# An antibody Fv against an IS30-like helix-turn-helix domain

The target is a transposase IS30-like HTH domain-containing protein from Oscillospiraceae: MAKHMTQDDRKVLEARYNAGQSVAGIARAMSFNYSTIYKELKRGDTGKMDANGRAGYSAELGQKRLYNAKQRLRYRADCPEE

The starting antibody has these heavy and light variable domains: VH: QVQLQESGAELVRPGASVKLSCKASGYTFTDSLMNWVKQRPGQGLEWIGNIDARDGIINYNQKFKDKATLTVDKSSNTAYIQLSSPTSEDSAVYYCTRMEHGPPYWGQGTTLTVSA VL: DIQLTQSPALMSASPGEKVTMTCSASSSVDSIYWYQQKPRSSPKPWIYLEDSLASGVPARFSGSGSGTSYSLTISSMEAEDAATYYCQQLDTSSSTFGGGTKLELK

Folding the sequences together gives this model.
């Protein structure tokens, strides 16, 4: 069964990723599927290269974008005429 | 730009071990998994396994665990697949593919022909 | 191992028709990748992480789904879309491909 990430999980992902660990190694260490990690890295993509020469990730940004996505879904459910 | 350059076509006799290569460029080799995929003529796609280029940890499709050996050489940014005791069933195109959080990238494929 | 079942195995569509094909997983997966393959050609990445279009893929394509059920949709069939489409799942220790859906121009 797929496991979803918590805010604390995002912080752990950020720390491991900034330390230069491989995405596969992070997935194994945190017991997440690769696709779960891949989707989170895309969600929290800073748009800038990090010190390790790869696309930067921010746990804060990942959380914010997930919250904003959930708010849009809730808003549409509460506004039937739109 | 990400590129995966696979070795050239191979023709081998049954039983003669063969090693195919996949040289990667355009990204940090040790940051991603390298996957291998088999496609026999007129058939679908089969995942063989993957290898983490940083630490060498391998996951095999159970079907291929006694057939294929995956390795990497970090100094040359090259992944390898070795096929033991090839038979005609191993005649196929072999692809290396890079999977990460963006679009996957595929090599051009290496055709292996195992003949009598 | 997670098995992926693609339906239908074979279908045809006229230009302009909406096309939908499915990829069903034997247990829940986080995401699905889709590939287009034409005869004598390598598979091309088409849709990744269930709904993101690969570079150069026409906007008439879309992907959707969650859990055990995923779909690839073509809003309006074009002749160049005739091909075989494969789905793929990736988890921590394995990956699998579906058996493919062959889409023919009617």
């Amino acid at each position: 069964m797929a496991k979803h990430m918590t805010q604390d999980d995002r912080k752990v992902l950020e720390a491991r990723y900034n330390a230069g660990q491989s995405v596969a190694g992070i997935a194994r260490a945190m017991s997440f599927n690769y696709s779960t990690i891949y989707k989170e890295l895309k969600r929290g993509d800073t748009g800038k290269m990090d010190a390790n020469g790869r696309a930067g990730y921010s746990a804060e940004l990942g959380q914010k974008r997930l919250y904003n996505a959930k708010q849009r879904l809730r808003y549409r459910a509460d506004c039937p005429e739109e | 730009q990400v590129q995966l350059q696979e070795s050239g076509a191979e023709l081998v006799r049954p039983g003669a071990s063969v090693k195919l290569s996949c040289k990667a460029s355009g990204y940090t080799f040790t940051d991603s998994l390298m996957n291998w995929v088999k496609q026999r003529p007129g058939q679908g796609l089969e995942w063989i396994g993957n290898i983490d280029a940083r630490d060498g940890i391998i996951n095999y499709n159970q079907k291929f665990k006694d057939k294929a050996t995956l390795t990497v050489d970090k100094s040359s940014n090259t992944a390898y697949i070795q096929l033991s005791s090839p038979t005609s069933e191993d005649s196929a195109v072999y692809y290396c593919t890079r999977m990460e959080h963006g679009p996957p990238y595929w090599g051009q494929g290496t055709t292996l022909t195992v003949s009598a | 191992d997670i098995q992926l079942t693609q339906s239908p195995a074979l279908m045809s569509a006229s230009p302009g028709e909406k096309v939908t094909m499915t990829c069903s997983a034997s247990s829940s997966v986080d995401s699905i990748y889709w590939y287009q393959q034409k005869p004598r050609s390598s598979p091309k990445p088409w849709i990744y992480l269930e709904d993101s279009l690969a570079s150069g893929v026409p906007a008439r394509f879309s992907g959707s789904g969650s859990g055990t059920s995923y779909s690839l949709t073509i809003s309006s069939m074009e002749a160049e879309d005739a091909a075989t489409y494969y789905c793929q799942q990736l988890d921590t220790s394995s990956s699998t491909f579906g058996g493919g859906t062959k889409l023919e121009l009617k």

The site spans helical residues from Tyr17 to Lys42, the loops between them, and a loop from Asn52 to Ala55. Numbering runs sequentially along each chain. Antibody residues are marked heavy or light, and all others belong to the target.

Every structure and change in binding here is computed, not measured. Each design is compared with the baseline, the best design so far, and its mutations carry forward only if it becomes the new baseline.

## The loops around the helices

Will mutating heavy glutamate 100 to methionine, heavy histidine 101 to valine, light aspartate 30 to arginine and light aspartate 91 to methionine strengthen predicted binding? Respectively, they graze Val23 and Tyr38, pack against Tyr38 and Leu41, hydrogen-bond to Asn33 and Thr36, and touch Asn33.

No, predicted binding is weaker, and no reliable pose emerges. Losing several polar side chains together may be responsible.

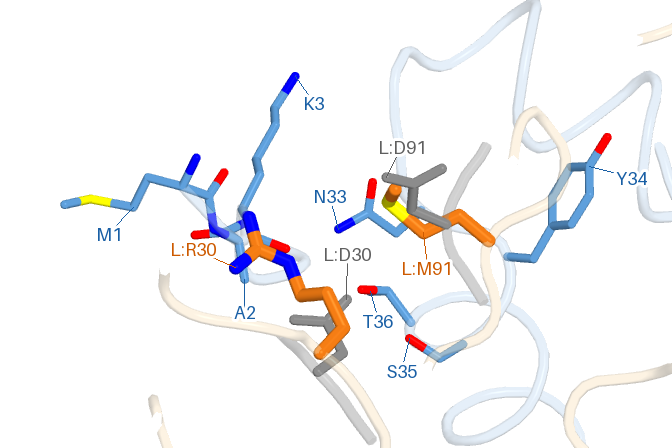
Light aspartate 30 to arginine and aspartate 91 to methionine, overlaid on the earlier pose near Asn33 and Thr36, with old side chains gray, new ones orange and the target blue. The close-ups each come from a single predicted structure, whose polar contacts are dashed; some don't hold up in repeat predictions, and the text doesn't count them.

Is the antibody predicted to bind better with heavy leucine 33 to tyrosine and heavy glutamate 100 to glycine? The leucine rests on Ala24 and Tyr34, while the glutamate only brushes the target.

No, it is predicted to bind worse, with an uncertain pose. Tyrosine may crowd the leucine's space, or glycine may loosen the loop.

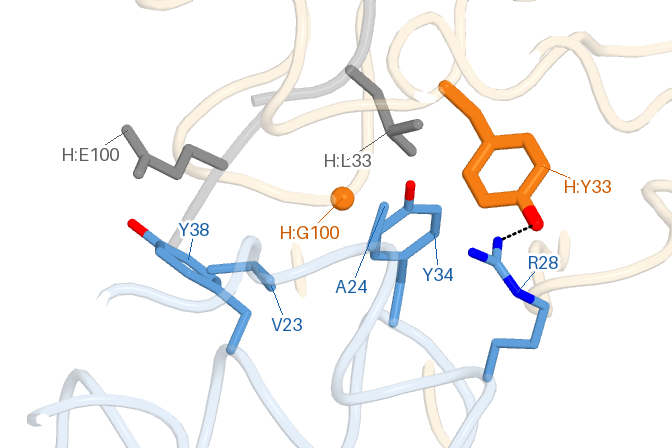
Heavy leucine 33 to tyrosine and glutamate 100 to glycine, with Ala24, Tyr34 and Tyr38.

Which is predicted to bind more strongly, the baseline or a design with heavy aspartate 55 to glutamate and light aspartate 30 to glutamate? The first aspartate pairs with Arg28, the second with Asn33 and Thr36.

Neither, as the predictions look equivalent. Heavy Glu55 trades its salt bridge for a hydrogen bond to Ser22, and light Glu30 keeps only a backbone bond to Lys39. The longer acids seem tolerable here.

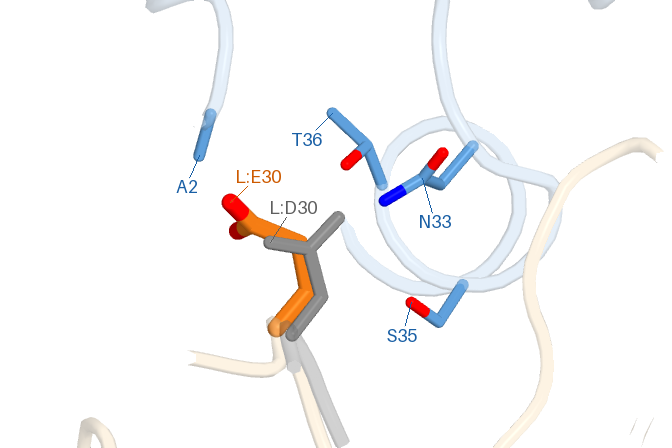
Light aspartate 30 to glutamate, with Asn33, Ser35 and Thr36.

## The Gly20 turn and neighboring surfaces

Is modelled binding preserved, improved or reduced by heavy aspartate 31 to serine and heavy arginine 54 to tyrosine? The aspartate forms a salt bridge with target Arg54, and the arginine bonds to Gly20's backbone.

It is predicted to improve, making this the baseline. The pose shifts: heavy Ser31 touches Gly20 and target Arg54, heavy Tyr54 lies on Gln21, Ser22 and Gly25, and heavy Thr28 reaches Asn52. Closer packing may outweigh the lost charge pair.

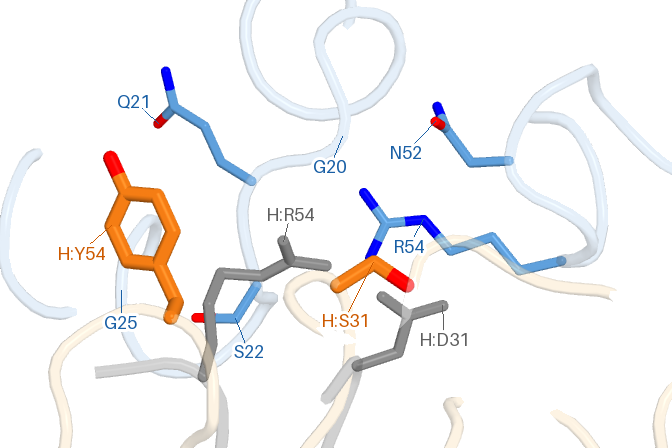
Heavy aspartate 31 to serine and arginine 54 to tyrosine, with target Gly20, Ser22 and Arg54.

Are heavy threonine 30 to glutamine, heavy aspartate 52 to tyrosine, heavy tyrosine 54 to valine and light leucine 49 to valine expected to tighten the hold? The first three meet Ser22, the aspartate also pairs with Arg28, and the leucine covers Tyr38 and Lys42.

No, predicted binding is far weaker, without a dependable pose. The smaller valines and the lost acid are all plausible causes.

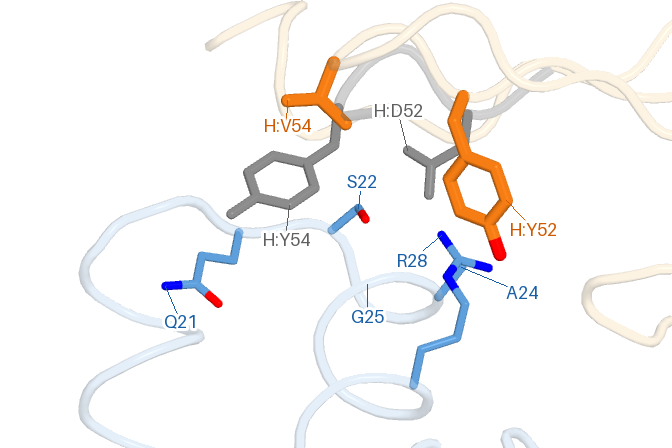
Heavy aspartate 52 to tyrosine and tyrosine 54 to valine, overlaid on the earlier pose near Ser22 and Arg28.

Do heavy serine 31 to threonine, heavy aspartate 52 to threonine, heavy arginine 98 to lysine and light tyrosine 33 to phenylalanine help? The heavy residues contact target Arg54, Arg28 and Gly53 respectively, and the tyrosine has no steady partner.

No, predicted binding stays about the same. The bonds at heavy 52 and 98 disappear, but heavy Thr31 reaches Asn52 and light Phe33 meets Tyr38, perhaps compensating.

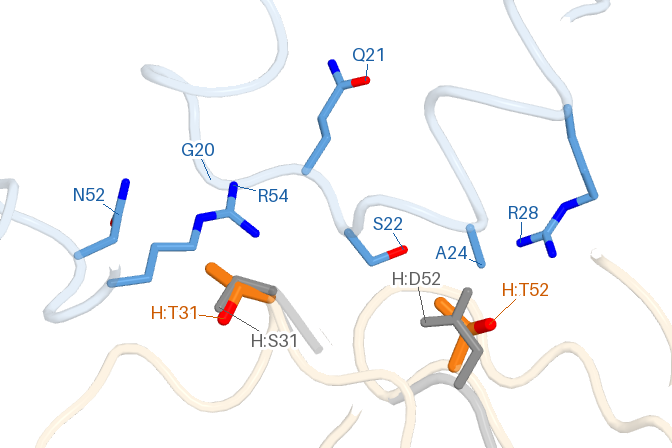
Heavy serine 31 to threonine and aspartate 52 to threonine, with Ser22, Arg28 and Asn52.

How does the baseline rank against heavy glycine 26 to asparagine, light tyrosine 48 to asparagine, light leucine 49 to isoleucine and light serine 52 to glycine? Only the leucine makes substantial contact, with Tyr38 and Lys42.

They look equivalent in prediction. None of the new residues holds the target, but fresh bonds from heavy Thr30 and Ser31 to Gly20 may offset the loss.

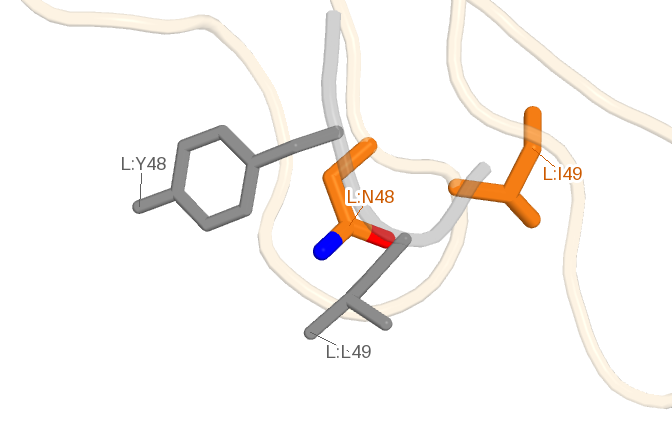
Light leucine 49 to isoleucine and tyrosine 48 to asparagine, with the old antibody overlaid on the new pose.

What happens to computed binding with heavy tyrosine 54 to glutamine, heavy glutamate 100 to aspartate, light threonine 92 to valine and light serine 93 to methionine? The tyrosine covers Gln21, Ser22 and Gly25, the glutamate grazes Tyr38, the threonine touches Tyr34, and the serine is free.

Predicted binding improves, and this becomes the baseline. Heavy Gln54 hydrogen-bonds to Ser22's backbone, and the backbone of heavy Asp100 bonds to Tyr38. These may explain the gain, since the light mutations add no contacts.

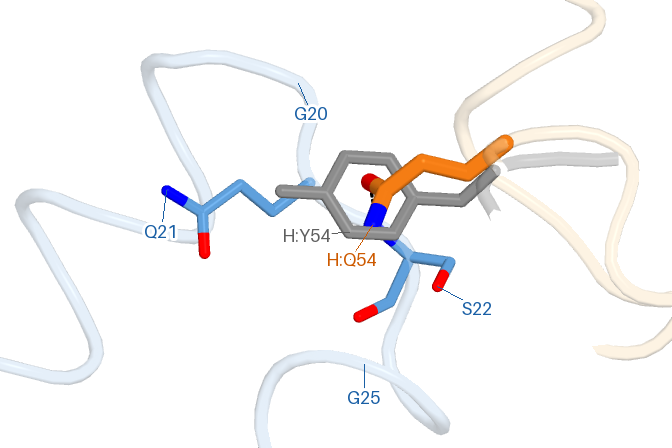
Heavy tyrosine 54 to glutamine, with Gly20, Gln21 and Ser22.

## The Asn52 loop and the Tyr38 face

Are heavy tyrosine 27 to asparagine, heavy serine 31 to aspartate, heavy aspartate 52 to tyrosine and light aspartate 51 to lysine predicted to let the antibody engage the target more strongly? They currently meet target Gly53, Arg54, Arg28 and, faintly, Lys42.

No, less strongly, according to the prediction. Heavy Asp31 bonds to Ser22 and heavy Tyr52 packs against Arg28, but the latter forms no salt bridge and heavy Thr28 releases Asn52. Those losses probably outweigh the gains.

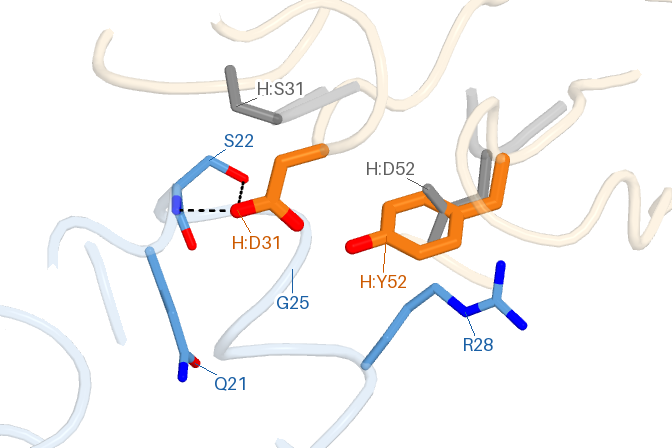
Heavy serine 31 to aspartate and aspartate 52 to tyrosine near Ser22 and Arg28, with the old antibody overlaid on the new pose.

Is modelled binding better with heavy threonine 28 to tyrosine, heavy aspartate 100 to tyrosine, heavy histidine 101 to phenylalanine and light aspartate 30 to glutamate? Their hydrogen-bond partners include Asn52, Tyr38, Tyr17 and Asn33, respectively.

No, it is predicted to be far worse, and the pose is unresolved. The added rings may crowd the site, and phenylalanine cannot make histidine's side-chain hydrogen bonds.

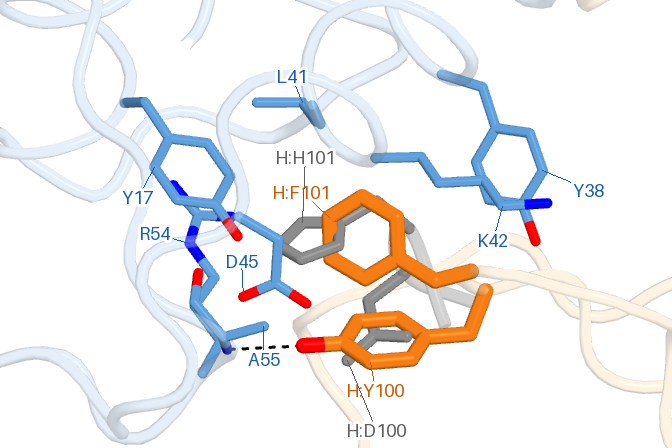
Heavy histidine 101 to phenylalanine and aspartate 100 to tyrosine, with Tyr17, Tyr38 and Leu41.

Which is predicted to be stronger, the baseline or heavy serine 31 to arginine with light leucine 49 to tyrosine? The serine sits against target Arg54, and the leucine against Tyr38, Lys39 and Lys42.

The baseline is predicted to bind far more strongly, and the mutant has no trustworthy pose. Repulsion between the arginines is one possibility, crowding by the tyrosine another.

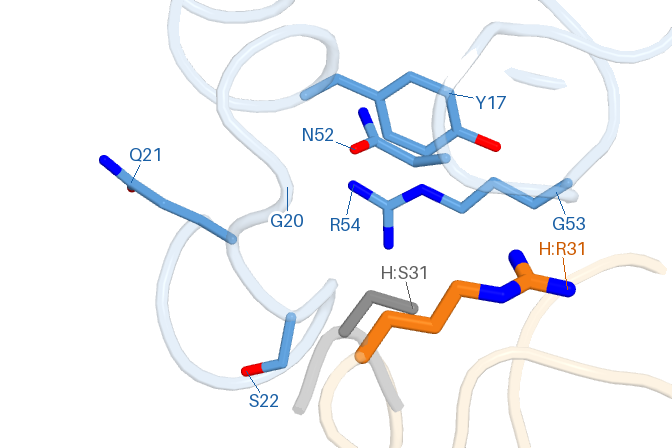
Heavy serine 31 to arginine, with target Gly20, Asn52 and Arg54.

Does computed binding hold, rise or fall with heavy leucine 33 to isoleucine, heavy arginine 98 to asparagine and heavy glycine 102 to lysine? The leucine contacts Ala24 and Tyr34, while the others skim Gly53 and Tyr38.

It falls in the prediction. Heavy Lys102 gains a salt bridge with Asp45, but heavy Ile33 misses Tyr34, and heavy His101 loses its bond to Tyr17 and its packing on Tyr38. The charge pair apparently cannot repay this.

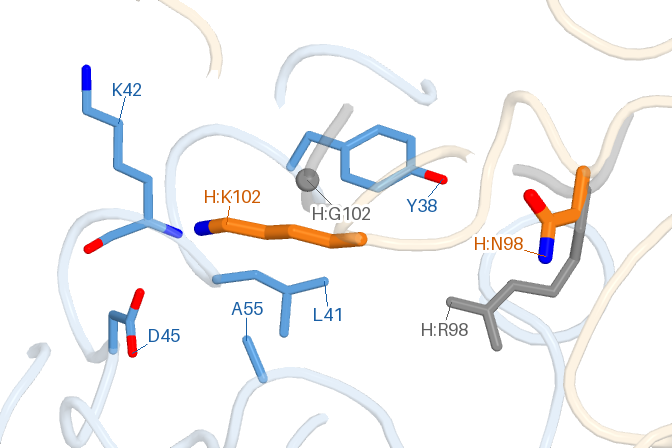
Heavy glycine 102 to lysine and arginine 98 to asparagine near Tyr38 and Asp45, with the old antibody overlaid on the new pose.

Are heavy threonine 28 to valine, heavy serine 31 to phenylalanine and light valine 92 to threonine expected to strengthen binding? The old residues contact target Asn52, Arg54 and Tyr34, in that order.

Yes, predicted binding is stronger, giving a new baseline. Heavy Val28 only grazes Asn52, but heavy Phe31 packs against target Gly20, Asn52 and Arg54 and makes a backbone bond with Val23. The backbone of light Thr92 bonds to Tyr34. The ring plausibly fills space between the target's loops.

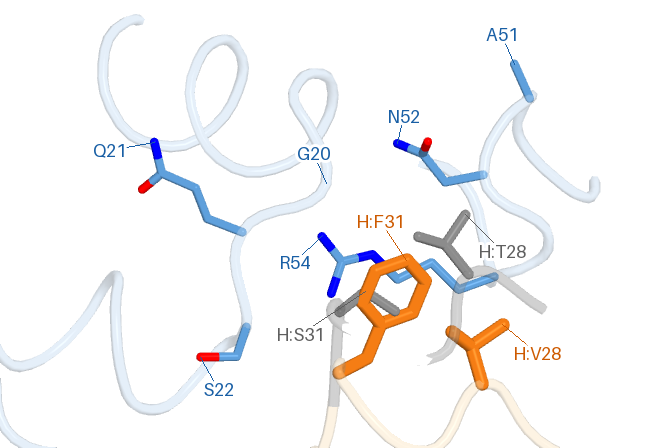
Heavy serine 31 to phenylalanine and threonine 28 to valine, with target Gly20, Asn52 and Arg54.

## The light chain edge and heavy loops

Do heavy threonine 30 to histidine, heavy histidine 101 to leucine and light serine 52 to arginine raise the modelled affinity? The threonine brushes Ser22, the histidine lies on Tyr38 and Leu41, and the serine bonds to Lys42.

No, predicted affinity drops. Heavy Leu101 adds contacts with Val23 and Ala55, and light Arg52 pairs with Asp45. However, the pose shifts and light Asp30 and Glu50 lose their bonds to Lys39, which may be the greater cost.

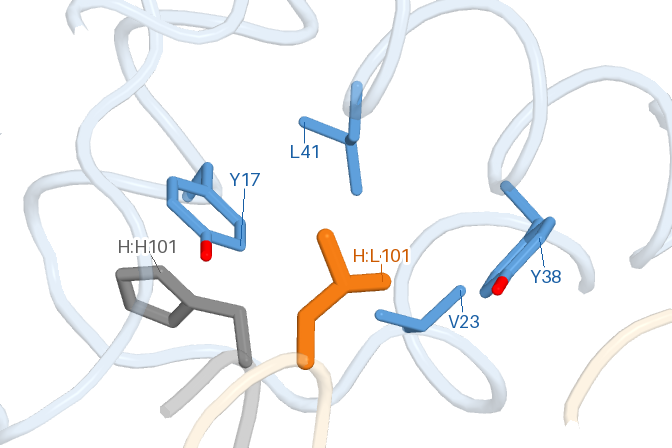
Heavy histidine 101 to leucine near Val23, Tyr38 and Leu41, with the old antibody overlaid on the new pose.

How do heavy aspartate 52 to tyrosine, heavy aspartate 55 to serine and light aspartate 30 to glycine rank against the baseline? Both heavy acids pair with Arg28, and the light one bonds to Asn33 and Ser35.

The baseline is far stronger in prediction, and the mutant finds no convincing pose. Removing both of Arg28's acidic partners is a likely contributor.

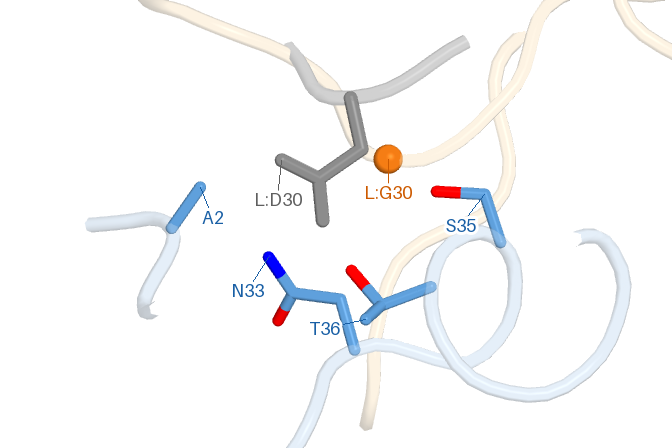
Light aspartate 30 to glycine, overlaid on the earlier pose near Asn33 and Ser35.

Is computed binding preserved, improved or reduced by light leucine 90 to asparagine, at a position that packs against Tyr34?

It is predicted to improve, and this design becomes the baseline. Light Asn90 only skims Tyr34, Ser35 and Tyr38, and light Thr92 loses its packing on Tyr34. The gain belongs to this lone mutation, but the contacts do not explain it.

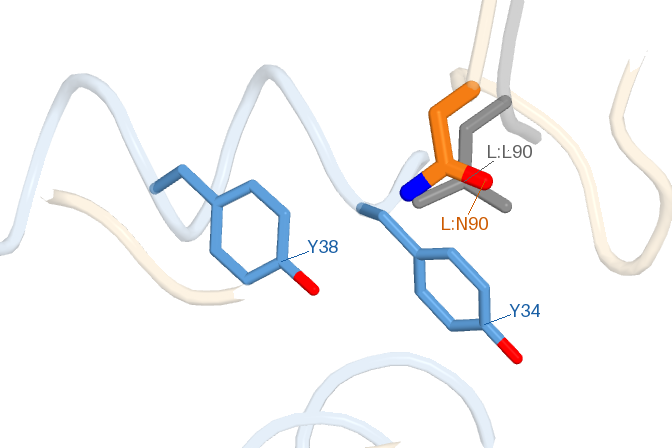
Light leucine 90 to asparagine, with Tyr34 and Tyr38.

Are heavy phenylalanine 31 to serine, heavy histidine 101 to tyrosine, light threonine 92 to valine and light methionine 93 to serine expected to let the antibody engage the target more strongly? The phenylalanine spans target Gly20, Asn52 and Arg54, the histidine contacts Tyr38 and Leu41, and both light residues graze Tyr34.

No, predicted binding is far weaker. Heavy Tyr101 reaches Asp45 and light Val92 packs on Ala24 and Tyr34, but heavy Ser31 loses Asn52 and Val23, heavy Leu33 loses Tyr34, and heavy Gln54 loses its Gly20 bond. These scattered losses may dominate.

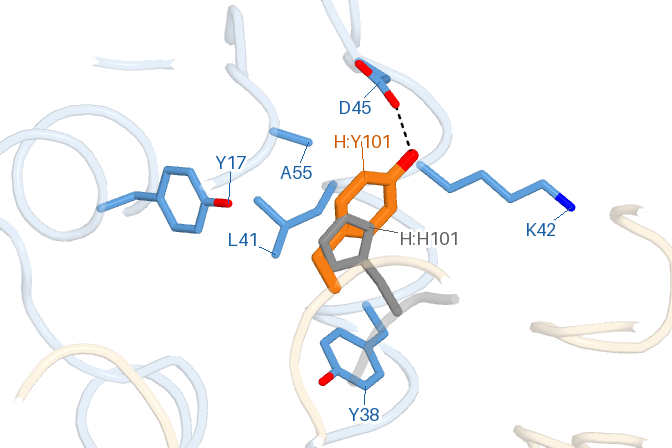
Heavy histidine 101 to tyrosine, with Tyr38, Leu41 and Asp45.

## What the target wants

The best design is the one that introduces light Asn90. It also carries heavy Val28, Phe31, Gln54 and Asp100 and light Met93. It is predicted to bind far better than the start, with a confidently modelled interface.

Its sequences are: VH: QVQLQESGAELVRPGASVKLSCKASGYVFTFSLMNWVKQRPGQGLEWIGNIDAQDGIINYNQKFKDKATLTVDKSSNTAYIQLSSPTSEDSAVYYCTRMDHGPPYWGQGTTLTVSA VL: DIQLTQSPALMSASPGEKVTMTCSASSSVDSIYWYQQKPRSSPKPWIYLEDSLASGVPARFSGSGSGTSYSLTISSMEAEDAATYYCQQNDTMSSTFGGGTKLELK

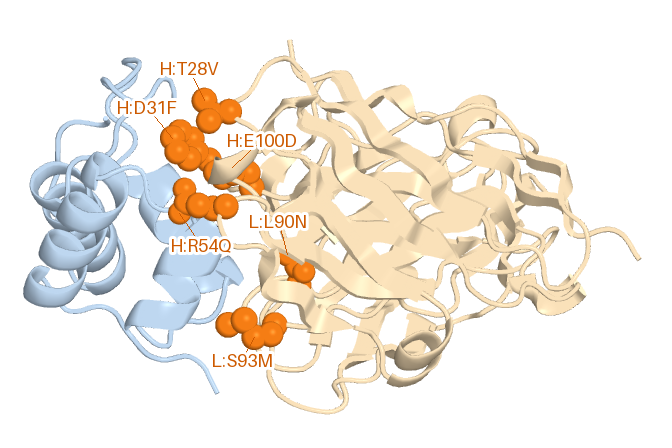
The final complex, with the target pale blue, the antibody pale orange and side chains that differ from the start as orange spheres.

The predictions favor phenylalanine at heavy 31, between Gly20 and the Asn52 loop, and glutamine at heavy 54 to bond with the backbone of Gly20 and Ser22. They favor acids at heavy 52 and 55 facing Arg28, at light 50 facing Lys39, and at light 30 and 91 beside Asn33. Leucines at heavy 33 and light 49 and histidine at heavy 101 cover Tyr34, Tyr38 and Leu41. At light 90, asparagine is preferred to leucine.

Every design that replaces heavy Leu33 or His101, puts tyrosine at heavy 52, or reaches for Asp45 is predicted to bind worse. Those changes always come with other mutations, so they are warnings rather than isolated effects. Above all, the predictions discourage gaining a contact at the rim at the expense of the established ones.